Target, a UPF0147 family protein from Archaea (possibly one domain of it): MKAEQLNPLADVITVLGDIASDQNVPRNVRARMQGLLSRMQSPAEQSVKVHDAHNALDEVSGDINLDPFTRTQVYSAISMLEKLQ

Starting binder, a nanobody, numbered sequentially from its first residue: QVQLVESGGGLVQPGGSLRLSCAASGFTFSKATMAWFRQAPGKEREGVSWLGPFIDRTTYVDSVKDRFTISRHNANNTVYLQMNMLKPEDTAIYYCAAEVYDESSDDYELEDYWGQGTQVTVSS

Predicted structure:
Amino acid sequence: MKAEQLNPLADVITVLGDIASDQNVPRNVRARMQGLLSRMQSPAEQSVKVHDAHNALDEVSGDINLDPFTRTQVYSAISMLEKLQ
Amino acid sequence: QVQLVESGGGLVQPGGSLRLSCAASGFTFSKATMAWFRQAPGKEREGVSWLGPFIDRTTYVDSVKDRFTISRHNANNTVYLQMNMLKPEDTAIYYCAAEVYDESSDDYELEDYWGQGTQVTVSS
């Protein structure tokens, strides 16, 4: 079953999954992305998921140890979330 | 309890193929990063391929890119490594691994689990 018709968060989830799967990303960041991904697959309302994801990504974006590529991915996901508000 | 059981190793000629299997149990399969690592005699264990959580993003170390393919079959909780165009340098014990997010932890922790390993030997 494709989520393309019924999951407006699909592009965000893809970016989060890319970060969680990138072995160059520190384990604590990968763990945060996995936790967020799990919560985004829950039955919560979209507005709740968007708020949760935005807050989590804002926190990650402030991590001084994040490399520039991963930081760009985080900002891209935040931009996608803003389009859903 | 988490269990990872590898199979499919063996002796193969250079240029040949093998498919490794890893039967997984004791965790939610789709939520974990599944991976293959290998260790040649006298060398450090190295990552070979990863299959990411949820969206199944695949990643490969450069030395196996375009020759190895990681995949999963959700119905039987099995991850595979298809190894083509095998070279003597691919000779190693291959390990299935899982990186599982512990949702009960307040500290954003990942837990690592390892299989027993299966030997792959590439020689004429």
């Amino acid at each position: 079953m494709k989520a393309e018709q019924l999951n407006p968060l699909a592009d965000v989830i893809t970016v989060l999954g890319d970060i969680a799967s990138d072995q160059n990303v520190p384990r604590n960041v990968r763990a945060r992305m996995q936790g967020l991904l799990s919560r985004m697959q829950s039955p919560a309302e979209q507005s709740v998921k968007v708020h949760d994801a935005h807050n989590a990504l804002d926190e990650v974006s402030g991590d001084i140890n994040l490399d520039p590529f991963t930081r760009t991915q985080v900002y891209s996901a935040i931009s996608m979330l803003e389009k859903l508000q | 309890q988490v269990q990872l059981v590898e199979s499919g190793g063996g002796l193969v000629q250079p240029g040949g193929s093998l498919r490794l299997s890893c039967a997984a149990s004791g965790f939610t399969f789709s939520k974990a990063t599944m991976a293959w690592f290998r260790q040649a005699p006298g060398k450090e264990r190295e990552g070979v391929s990863w299959l990411g959580p949820f969206i199944d993003r695949t990643t490969y170390v450069d030395s196996v890119k375009d020759r190895f393919t990681i995949s999963r079959h959700n119905a039987n909780n099995t991850v595979y490594l298809q190894m083509n165009m095998l070279k003597p340098e691919d000779t190693a014990i291959y390990y299935c691994a899982a990186e599982v997010y512990d949702e009960s932890s307040d500290d954003y922790e990942l837990e690592d689990y390892w299989g027993q390993g299966t030997q792959v030997t590439v020689s004429s």

Every structure and outcome below is computed, not measured; no experiment has tested any of these effects.

## Design 1: P53L + F54L

Would P53L + F54L strengthen how the binder grips the target?

Prediction: No, it weakens the grip, and the working design stays as it was. Both residues sit in CDR2. Pro53 rests against the target's Ala20 and Gln34, while Phe54 covers the target's Leu37, Ser38 and Gln41. The model can't place the variant reliably, so its new contacts are unknown. One plausible reason is that leucine, though still greasy, lacks the flat aromatic ring of Phe54. The two replacements came together, so neither can be blamed alone.

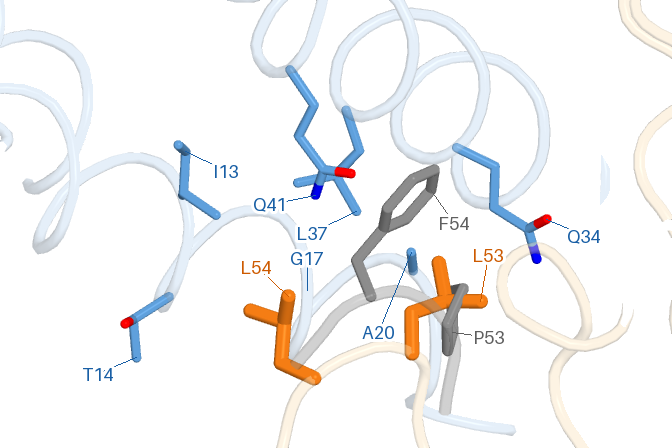
P53L and F54L in close-up, with the old side chains gray, the new ones orange and target residues, including Ala20, Gln34, Leu37 and Gln41, blue. These views use one predicted model apiece and draw its polar contacts as dashes; only those that persist from model to model count as bonds in the text.

## Design 2: F54K + Y101W + D112F

Would the F54K + Y101W + D112F variant be preferred over the working design for engaging the target?

Prediction: No, the working design binds far better and is kept. Phe54 of CDR2 lies on the target's Leu37, Ser38 and Gln41. In CDR3, Tyr101 nestles against the target's Ala31, Gln34 and Gly35, and Asp112 forms a salt bridge with the target's Arg27. The variant has no dependable modelled pose. Phenylalanine carries no charge, so D112F must give up that salt bridge, which probably contributes to the loss; the shares of the other two are unclear.

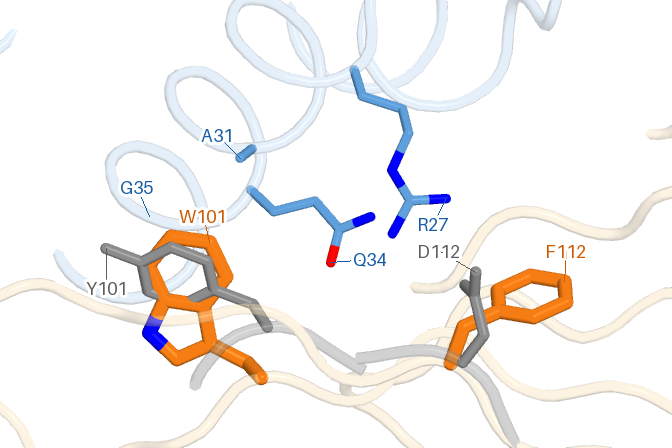
Y101W and D112F, laid onto the earlier design's pose, near the target's Arg27, Ala31, Gln34 and Gly35.

## Design 3: Y101Q + Y108H + D112S

Would the Y101Q + Y108H + D112S variant bind the target weaker than the working design, or stronger?

Prediction: Far weaker, most likely, so nothing is carried forward. All three positions are in CDR3. Tyr101 sits against the target's Ala31, Gln34 and Gly35, Tyr108 lies along the target's Arg32, and Asp112 pairs with the target's Arg27. What replaces these contacts is uncertain. Serine is polar but uncharged, so it can't restore the Asp112 salt bridge. That may matter here, though the trio can't be separated.

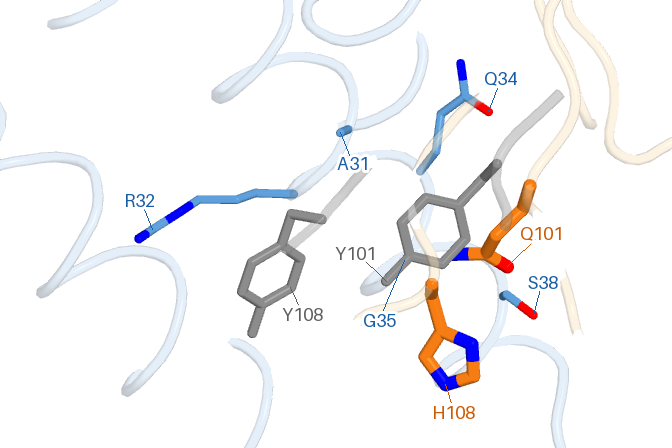
Y101Q and Y108H, laid onto the earlier design's pose, beside target residues including Ala31, Arg32, Gln34 and Gly35.

## Design 4: I55Y + R57A + E99I

Would I55Y + R57A + E99I strengthen how the binder grips the target?

Prediction: No, it weakens the grip greatly, and the working design stands. In CDR2, Ile55 fits against the target's Thr14 and Gly17, and Arg57 forms a salt bridge with the target's Asp18 while also touching Ser21. In CDR3, Glu99 bridges to the target's Arg27 and Arg30. No pose of the variant can be trusted. Alanine and isoleucine are both uncharged, so two charged sites lose their pairing at once, a likely reason for the size of the drop.

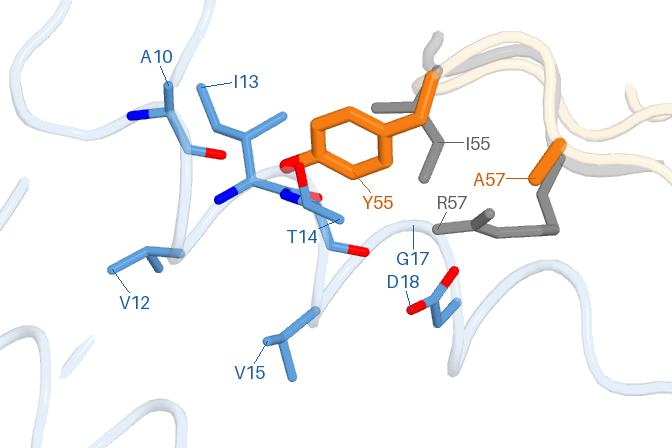
I55Y and R57A, laid onto the earlier design's pose, near target residues including Ile13, Thr14, Gly17 and Asp18.

## Design 5: P53K + I55P + E111D

Would the P53K + I55P + E111D variant be preferred over the working design for engaging the target?

Prediction: No, the working design binds far better and remains in place. Pro53 and Ile55, both in CDR2, rest on the target's Ala20 and Gln34, and on its Thr14 and Gly17. Glu111, in CDR3, only grazes the target's Arg27, and E111D keeps its negative charge. The variant's own contacts can't be read. Lysine brings a charge to a spot where Pro53 made nonpolar contact, which may hurt, but I55P could matter as much.

## Design 6: T33R + I55T + E99M + Y101R

Would the T33R + I55T + E99M + Y101R variant bind the target weaker than the working design, or stronger?

Prediction: Far weaker, most likely; the working design is unchanged. Thr33, in CDR1, lightly brushes the target's Ala20, Gln23 and Gln34. Ile55 of CDR2 covers Thr14 and Gly17 of the target. In CDR3, Glu99 pairs with the target's Arg27 and Arg30, and Tyr101 rests on its Ala31, Gln34 and Gly35. The modelled variant settles nowhere reliable. Removing a negative charge and adding two positive ones probably suits this arginine-rich surface poorly, though no single replacement is isolated.

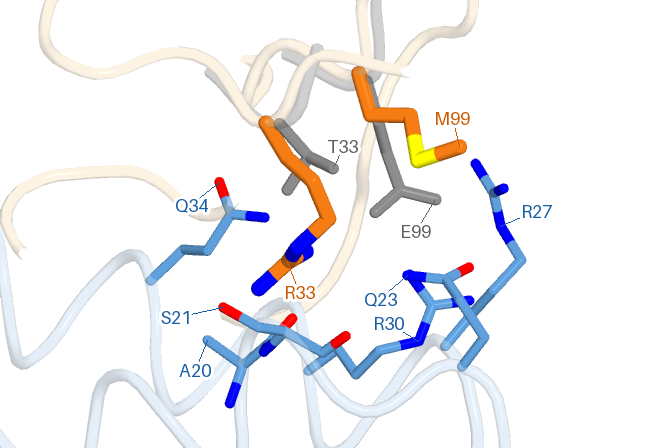
T33R and E99M, laid onto the earlier design's pose, near target residues including Ala20, Gln23, Arg27 and Arg30.

## Design 7: G52F + D112N

Would G52F + D112N strengthen how the binder grips the target?

Prediction: No, it weakens the grip by a large margin, and neither replacement is kept. Gly52, in CDR2, just meets the target's Ser21. Asp112, in CDR3, holds the target's Arg27 through a salt bridge. The new arrangement is too uncertain to describe. Asparagine is close to aspartate in size but has no charge, so the loss of that salt bridge is one likely cause. The bulk of Phe52 is another candidate.

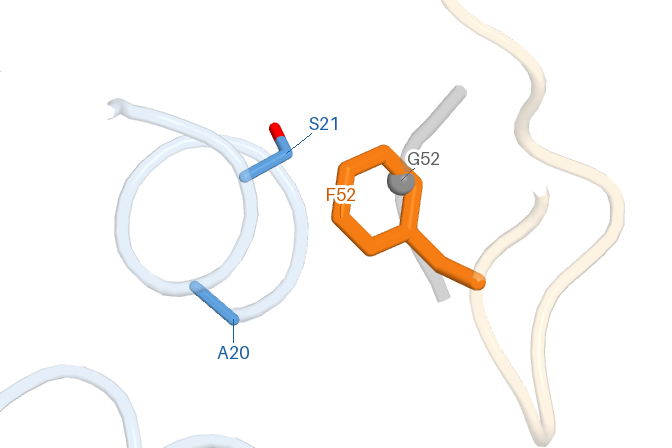
G52F in close-up, with the target's Ala20 and Ser21.

## Design 8: F54I + E109L + L110V + D112Y

Would the F54I + E109L + L110V + D112Y variant be preferred over the working design for engaging the target?

Prediction: No, the working design binds far better, so it carries on. Phe54 of CDR2 covers the target's Leu37, Ser38 and Gln41. The rest are in CDR3: Glu109 skims the target's Ala31, Leu110 lies against that alanine while its backbone hydrogen-bonds to Arg27, and Asp112 forms a salt bridge with the same arginine. The variant's pose is unreliable. Tyrosine can't supply Asp112's negative charge, a probable part of the problem among four simultaneous changes.

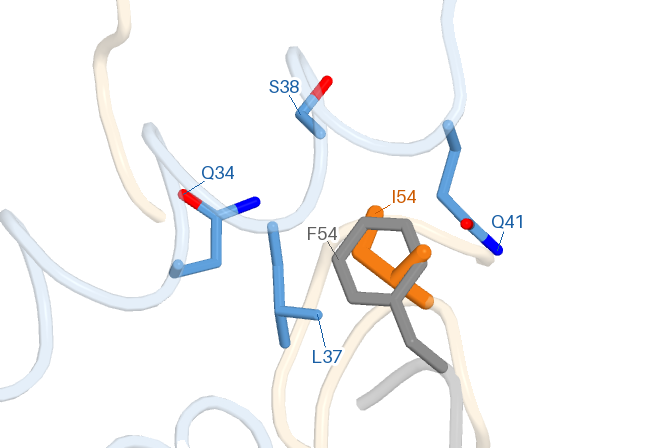
F54I in close-up, with the target's Gln34, Leu37, Ser38 and Gln41.

## Design 9: I55V + E99L + Y108H + D112S

Would the I55V + E99L + Y108H + D112S variant bind the target weaker than the working design, or stronger?

Prediction: Far weaker, most likely, and the working design holds its place. Ile55 of CDR2 touches the target's Thr14 and Gly17. In CDR3, Glu99 pairs with the target's Arg27 and Arg30, Tyr108 lies on Arg32, and Asp112 also pairs with Arg27. No replacement contacts can be assigned with confidence. I55V is a mild trim of a greasy side chain; losing two negative charges that face arginines is the likelier source of trouble.

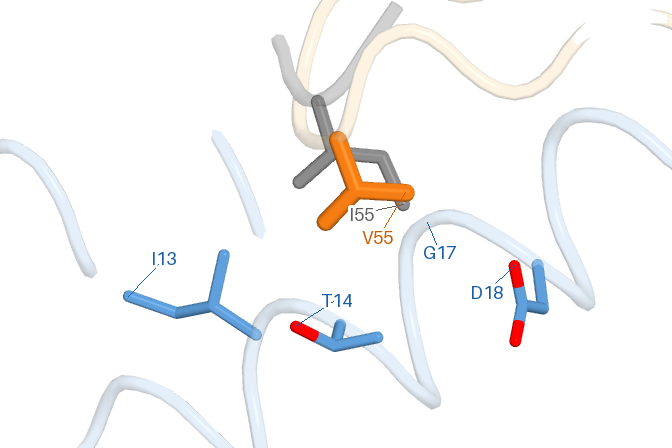
I55V, laid onto the earlier design's pose, near the target's Ile13, Thr14, Gly17 and Asp18.

## Design 10: S30R + K31S

Would S30R + K31S strengthen how the binder grips the target?

Prediction: Yes, it strengthens binding, and both replacements carry forward into a new working design. The two positions are neighbors in CDR1. Residue 30 has no steady contact with the target before or after the change. Lys31 hydrogen-bonds to the target's Ser38, whereas Ser31 lightly meets the target's Gln34 instead. These contacts don't explain the gain, since a hydrogen bond disappears and little visibly replaces it. Nor can the pair be split to credit one replacement.

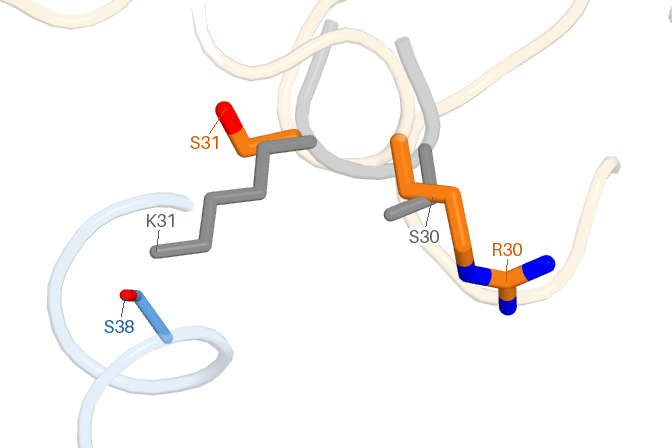
S30R and K31S in close-up, with the target's Ser38.

## Design 11: P53V + F54N + Y101Q + L110W

Would the P53V + F54N + Y101Q + L110W variant be preferred over the working design for engaging the target?

Prediction: No, the working design binds far better and goes on unchanged. In CDR2, Pro53 rests on the target's Ala20 and Gln34, and Phe54 on its Leu37, Ser38 and Gln41. In CDR3, Tyr101 meets Ala31, Gln34 and Gly35, while Leu110 contacts Arg27 and Ala31 and adds a backbone hydrogen bond to Arg27. The variant can't be positioned reliably. Two aromatic side chains give way to polar amides, which probably weakens the nonpolar contact, but all four changes are entangled.

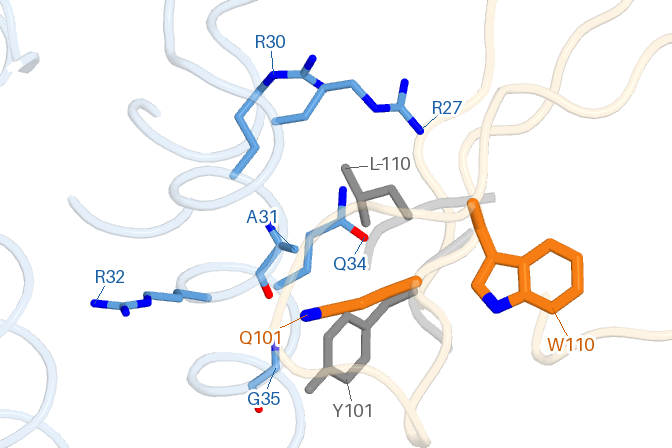
Y101Q and L110W, laid onto the earlier design's pose, near target residues including Arg27, Ala31, Gln34 and Gly35.

## Design 12: S31N + F54Y + I55Y + Y101Q

Would the S31N + F54Y + I55Y + Y101Q variant bind the target weaker than the working design, or stronger?

Prediction: Far weaker, most likely; none of the four is kept. This time the pose is readable. In CDR1, Asn31 gains a backbone hydrogen bond to the target's Gln34. In CDR2, Tyr54 keeps Leu37 and Gln41 but loses Ser38, Tyr55 keeps Ile13 but loses Thr14 and Gly17, and unchanged Pro53 leaves Gln34. In CDR3, Gln101 trades Tyr101's broad contact with Ala31, Gln34 and Gly35 for a hydrogen bond to Gly35's backbone. The new polar contacts probably don't repay the lost packing.

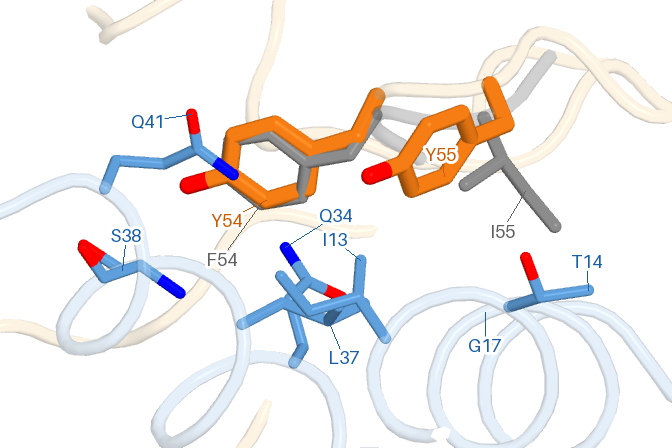
F54Y and I55Y in close-up, with target residues including Ile13, Thr14, Leu37 and Gln41.

## Design 13: F29V + F54D + R57K + D102S

Would F29V + F54D + R57K + D102S strengthen how the binder grips the target?

Prediction: No, it weakens the grip, and the working design remains. Position 29 in CDR1 and position 102 in CDR3 have no steady target contact either way. In CDR2, Lys57 preserves Arg57's salt bridge with the target's Asp18 and its contact with Ser21. The visible damage is at position 54: Phe54 covers Leu37, Ser38 and Gln41, but Asp54 only skims the first and last. A small, charged side chain is probably a poor stand-in for a large greasy ring.

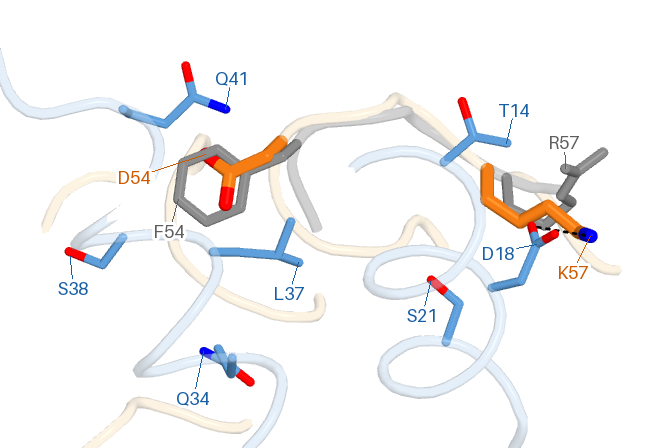
F54D and R57K in close-up, with target residues including Asp18, Ser21, Leu37 and Gln41.

## Design 14: F29V + Y101F + Y108Q

Would the F29V + Y101F + Y108Q variant be preferred over the working design for engaging the target?

Prediction: Yes, it binds better, and all three replacements join the working design. Residue 29 of CDR1 still has no steady target contact. In CDR3, Phe101 keeps everything Tyr101 touched: the target's Ala31, Gln34 and Gly35. Gln108 stays against the target's Arg32, as Tyr108 did, and adds a hydrogen bond to it. That extra polar contact may help, and the ring at 101 evidently needs no hydroxyl to hold its contacts. The individual contributions remain unresolved.

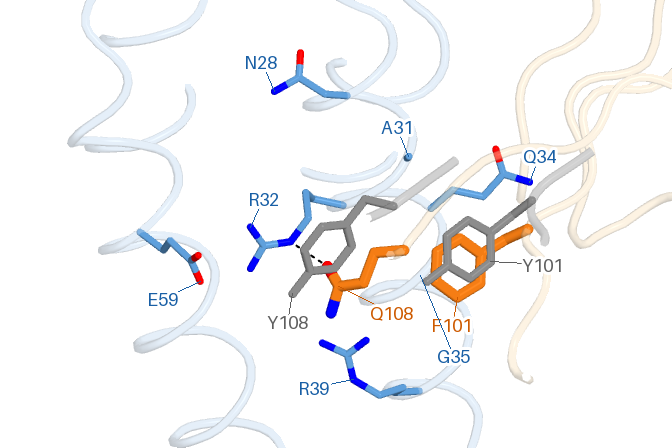
Y101F and Y108Q in close-up, with target residues including Ala31, Arg32, Gln34 and Gly35.

## Design 15: S31G + G52P + R57E + L110Y

Would the S31G + G52P + R57E + L110Y variant bind the target weaker than the working design, or stronger?

Prediction: Far weaker, most likely, so the working design is retained. Ser31 of CDR1 now makes a backbone hydrogen bond to the target's Gln34. In CDR2, Gly52 grazes Ser21, and Arg57 pairs with Asp18 and touches Ser21. Leu110 of CDR3 contacts Arg27 and Ala31 and gives Arg27 a backbone hydrogen bond. The variant's contacts are unresolved. R57E sets a negative charge against the target's negative Asp18, a likely repulsion, though three other changes accompany it.

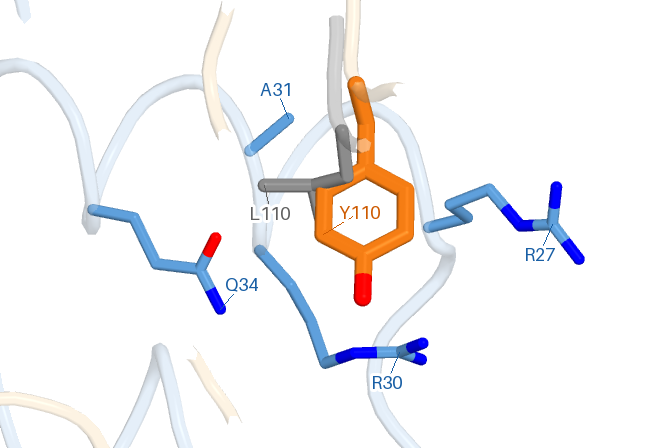
L110Y in close-up, with the target's Arg27, Arg30, Ala31 and Gln34.

## Design 16: I55Q + R57K + S105D + E109Y

Would I55Q + R57K + S105D + E109Y strengthen how the binder grips the target?

Prediction: Yes, it strengthens binding, and all four replacements are carried forward. In CDR2, Gln55 moves from the target's Thr14 and Gly17 to Ile13, and Lys57 keeps the salt bridge with Asp18 but not the contact with Ser21. In CDR3, Asp105 has no steady contact, and Tyr109 meets Ala31 as slightly as Glu109 did. Elsewhere, Glu103 and Gln108 lose hydrogen bonds to Ser38 and Arg32, and Leu110 leaves Arg27's side. On contacts alone this looks like a loss, so the predicted gain is unexplained.

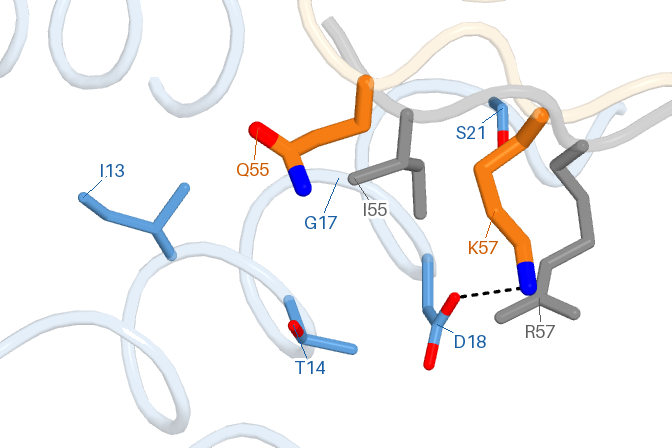
I55Q and R57K in close-up, with the target's Ile13, Thr14, Gly17, Asp18 and Ser21.

## Design 17: F54L + D106W + L110F

Would the F54L + D106W + L110F variant be preferred over the working design for engaging the target?

Prediction: No, the working design binds far better and is left alone. In CDR2, Leu54 keeps the target's Leu37 and Ser38 but loses Gln41. In CDR3, Trp106, like Asp106, has no steady contact, while Phe110 keeps the backbone hydrogen bond to Arg27 and the contacts with Arg30 and Ala31, adding Arg27. Gln55 shifts from Ile13 to Leu37 and Gln41, and Gln108 gains Ala31. Against that, Arg30 of the binder loses its hydrogen bond to Gln41, and Pro53 loses Ala20. This mixed tally doesn't account for so large a drop.

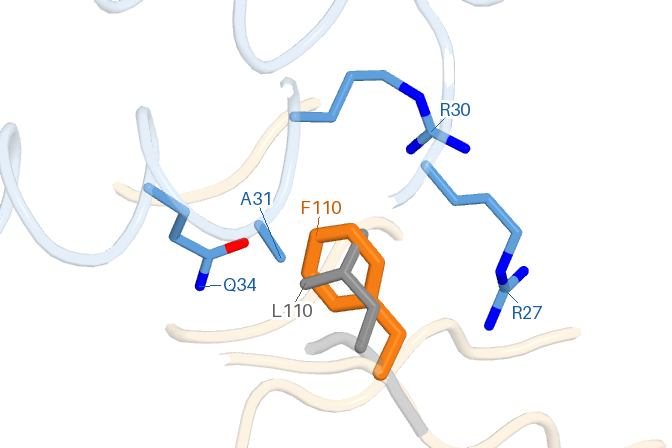
L110F in close-up, with the target's Arg27, Arg30, Ala31 and Gln34.

## Design 18: T33H + W50S + L110M

Would the T33H + W50S + L110M variant bind the target weaker than the working design, or stronger?

Prediction: Far weaker, most likely, and the working design persists. Thr33 of CDR1 lightly touches the target's Ala20, Gln23 and Gln34. Trp50 of CDR2 lies against Gln23. Leu110 of CDR3 contacts Arg30 and Ala31, with its backbone bonded to Arg27. The variant yields no pose worth interpreting. Serine is far smaller than tryptophan and can't cover the same surface, so W50S is a reasonable suspect, not a proven one.

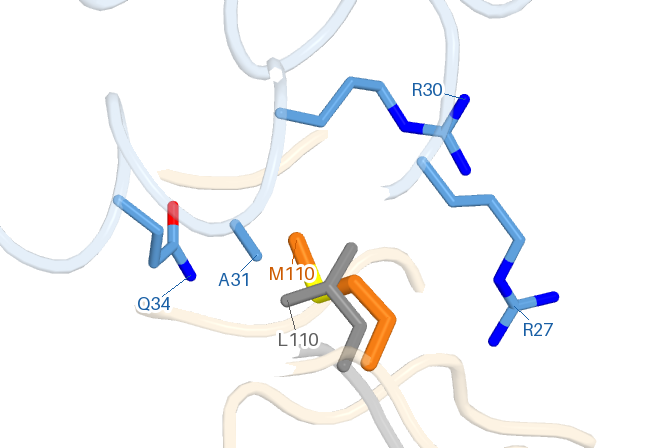
L110M in close-up, with the target's Arg27, Arg30, Ala31 and Gln34.

## Design 19: S31Y + K57Y + Y109I

Would S31Y + K57Y + Y109I strengthen how the binder grips the target?

Prediction: No, it weakens the grip severely, and nothing changes in the working design. Ser31 of CDR1 offers a backbone hydrogen bond to the target's Gln34, Lys57 of CDR2 holds a salt bridge with Asp18, and Tyr109 of CDR3 only glances off Ala31. The variant's placement is unclear. Tyrosine at 57 has no positive charge to pair with Asp18, a likely contributor, though the effect of S31Y can't be separated from it.

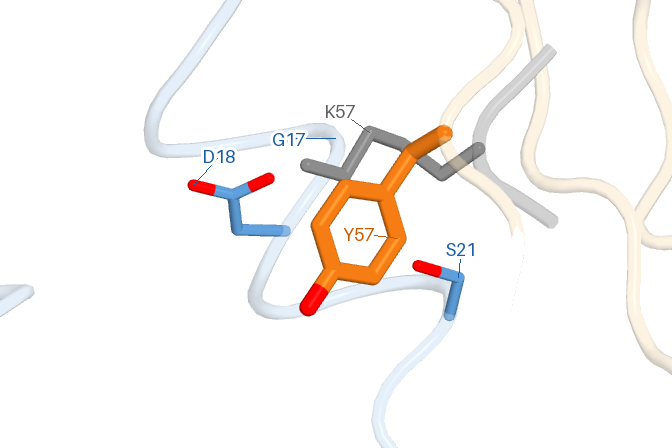
K57Y in close-up, with the target's Gly17, Asp18 and Ser21.

## What this target wants from a binder

The overall best is the design that added I55Q + R57K + S105D + E109Y to the earlier gains. It is predicted to bind far better than the start.

Final binder: QVQLVESGGGLVQPGGSLRLSCAASGFTVRSATMAWFRQAPGKEREGVSWLGPFQDKTTYVDSVKDRFTISRHNANNTVYLQMNMLKPEDTAIYYCAAEVFDESDDDQYLEDYWGQGTQVTVSS

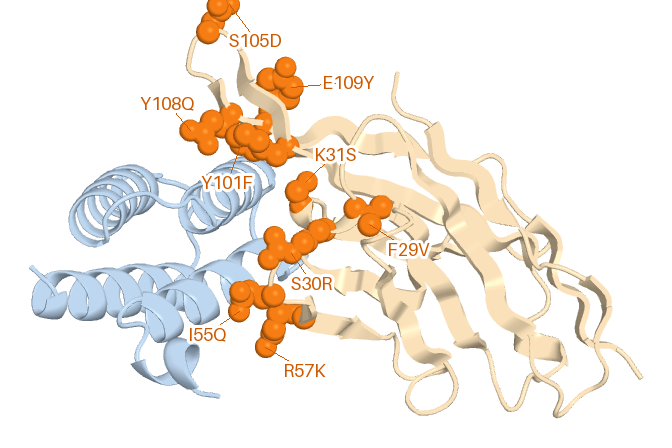
The whole final complex, with the target pale blue, the binder pale orange and the side chains that differ from the start shown as orange spheres.

The predictions favor matching charge with charge. The target's Arg27 and Arg30 call for negative side chains: Glu99 and Asp112 fill that role, and every uncharged replacement tried there sits in a losing design. The target's Asp18 calls for a positive partner at 57. Arginine and lysine both make the salt bridge, while alanine, glutamate and tyrosine appear only in losing designs.

They also favor a flat, greasy patch. Phe54 covers Leu37, Ser38 and Gln41, and none of its replacements, whether greasy, polar or charged, appears in a winning design. Position 101 wants an aromatic ring against Ala31, Gln34 and Gly35; phenylalanine works, glutamine and arginine fare badly, and tryptophan's one failure is confounded. Pro53, Trp50 and Leu110 are best left alone on this evidence, with Leu110 also supplying a backbone hydrogen bond to Arg27.

Other positions allow more freedom. Glutamine serves at 108 beside Arg32, and at 55, where several other side chains only appear in losing designs. Ser31 offers its backbone to Gln34, and Arg30 hydrogen-bonds to Gln41. Bulk at Gly52 and larger side chains at Thr33 look risky.

Most replacements were tested in groups, so these are leanings, not isolated effects. The safest course the predictions suggest is to keep the charged pairs and the aromatic patch, and explore around them.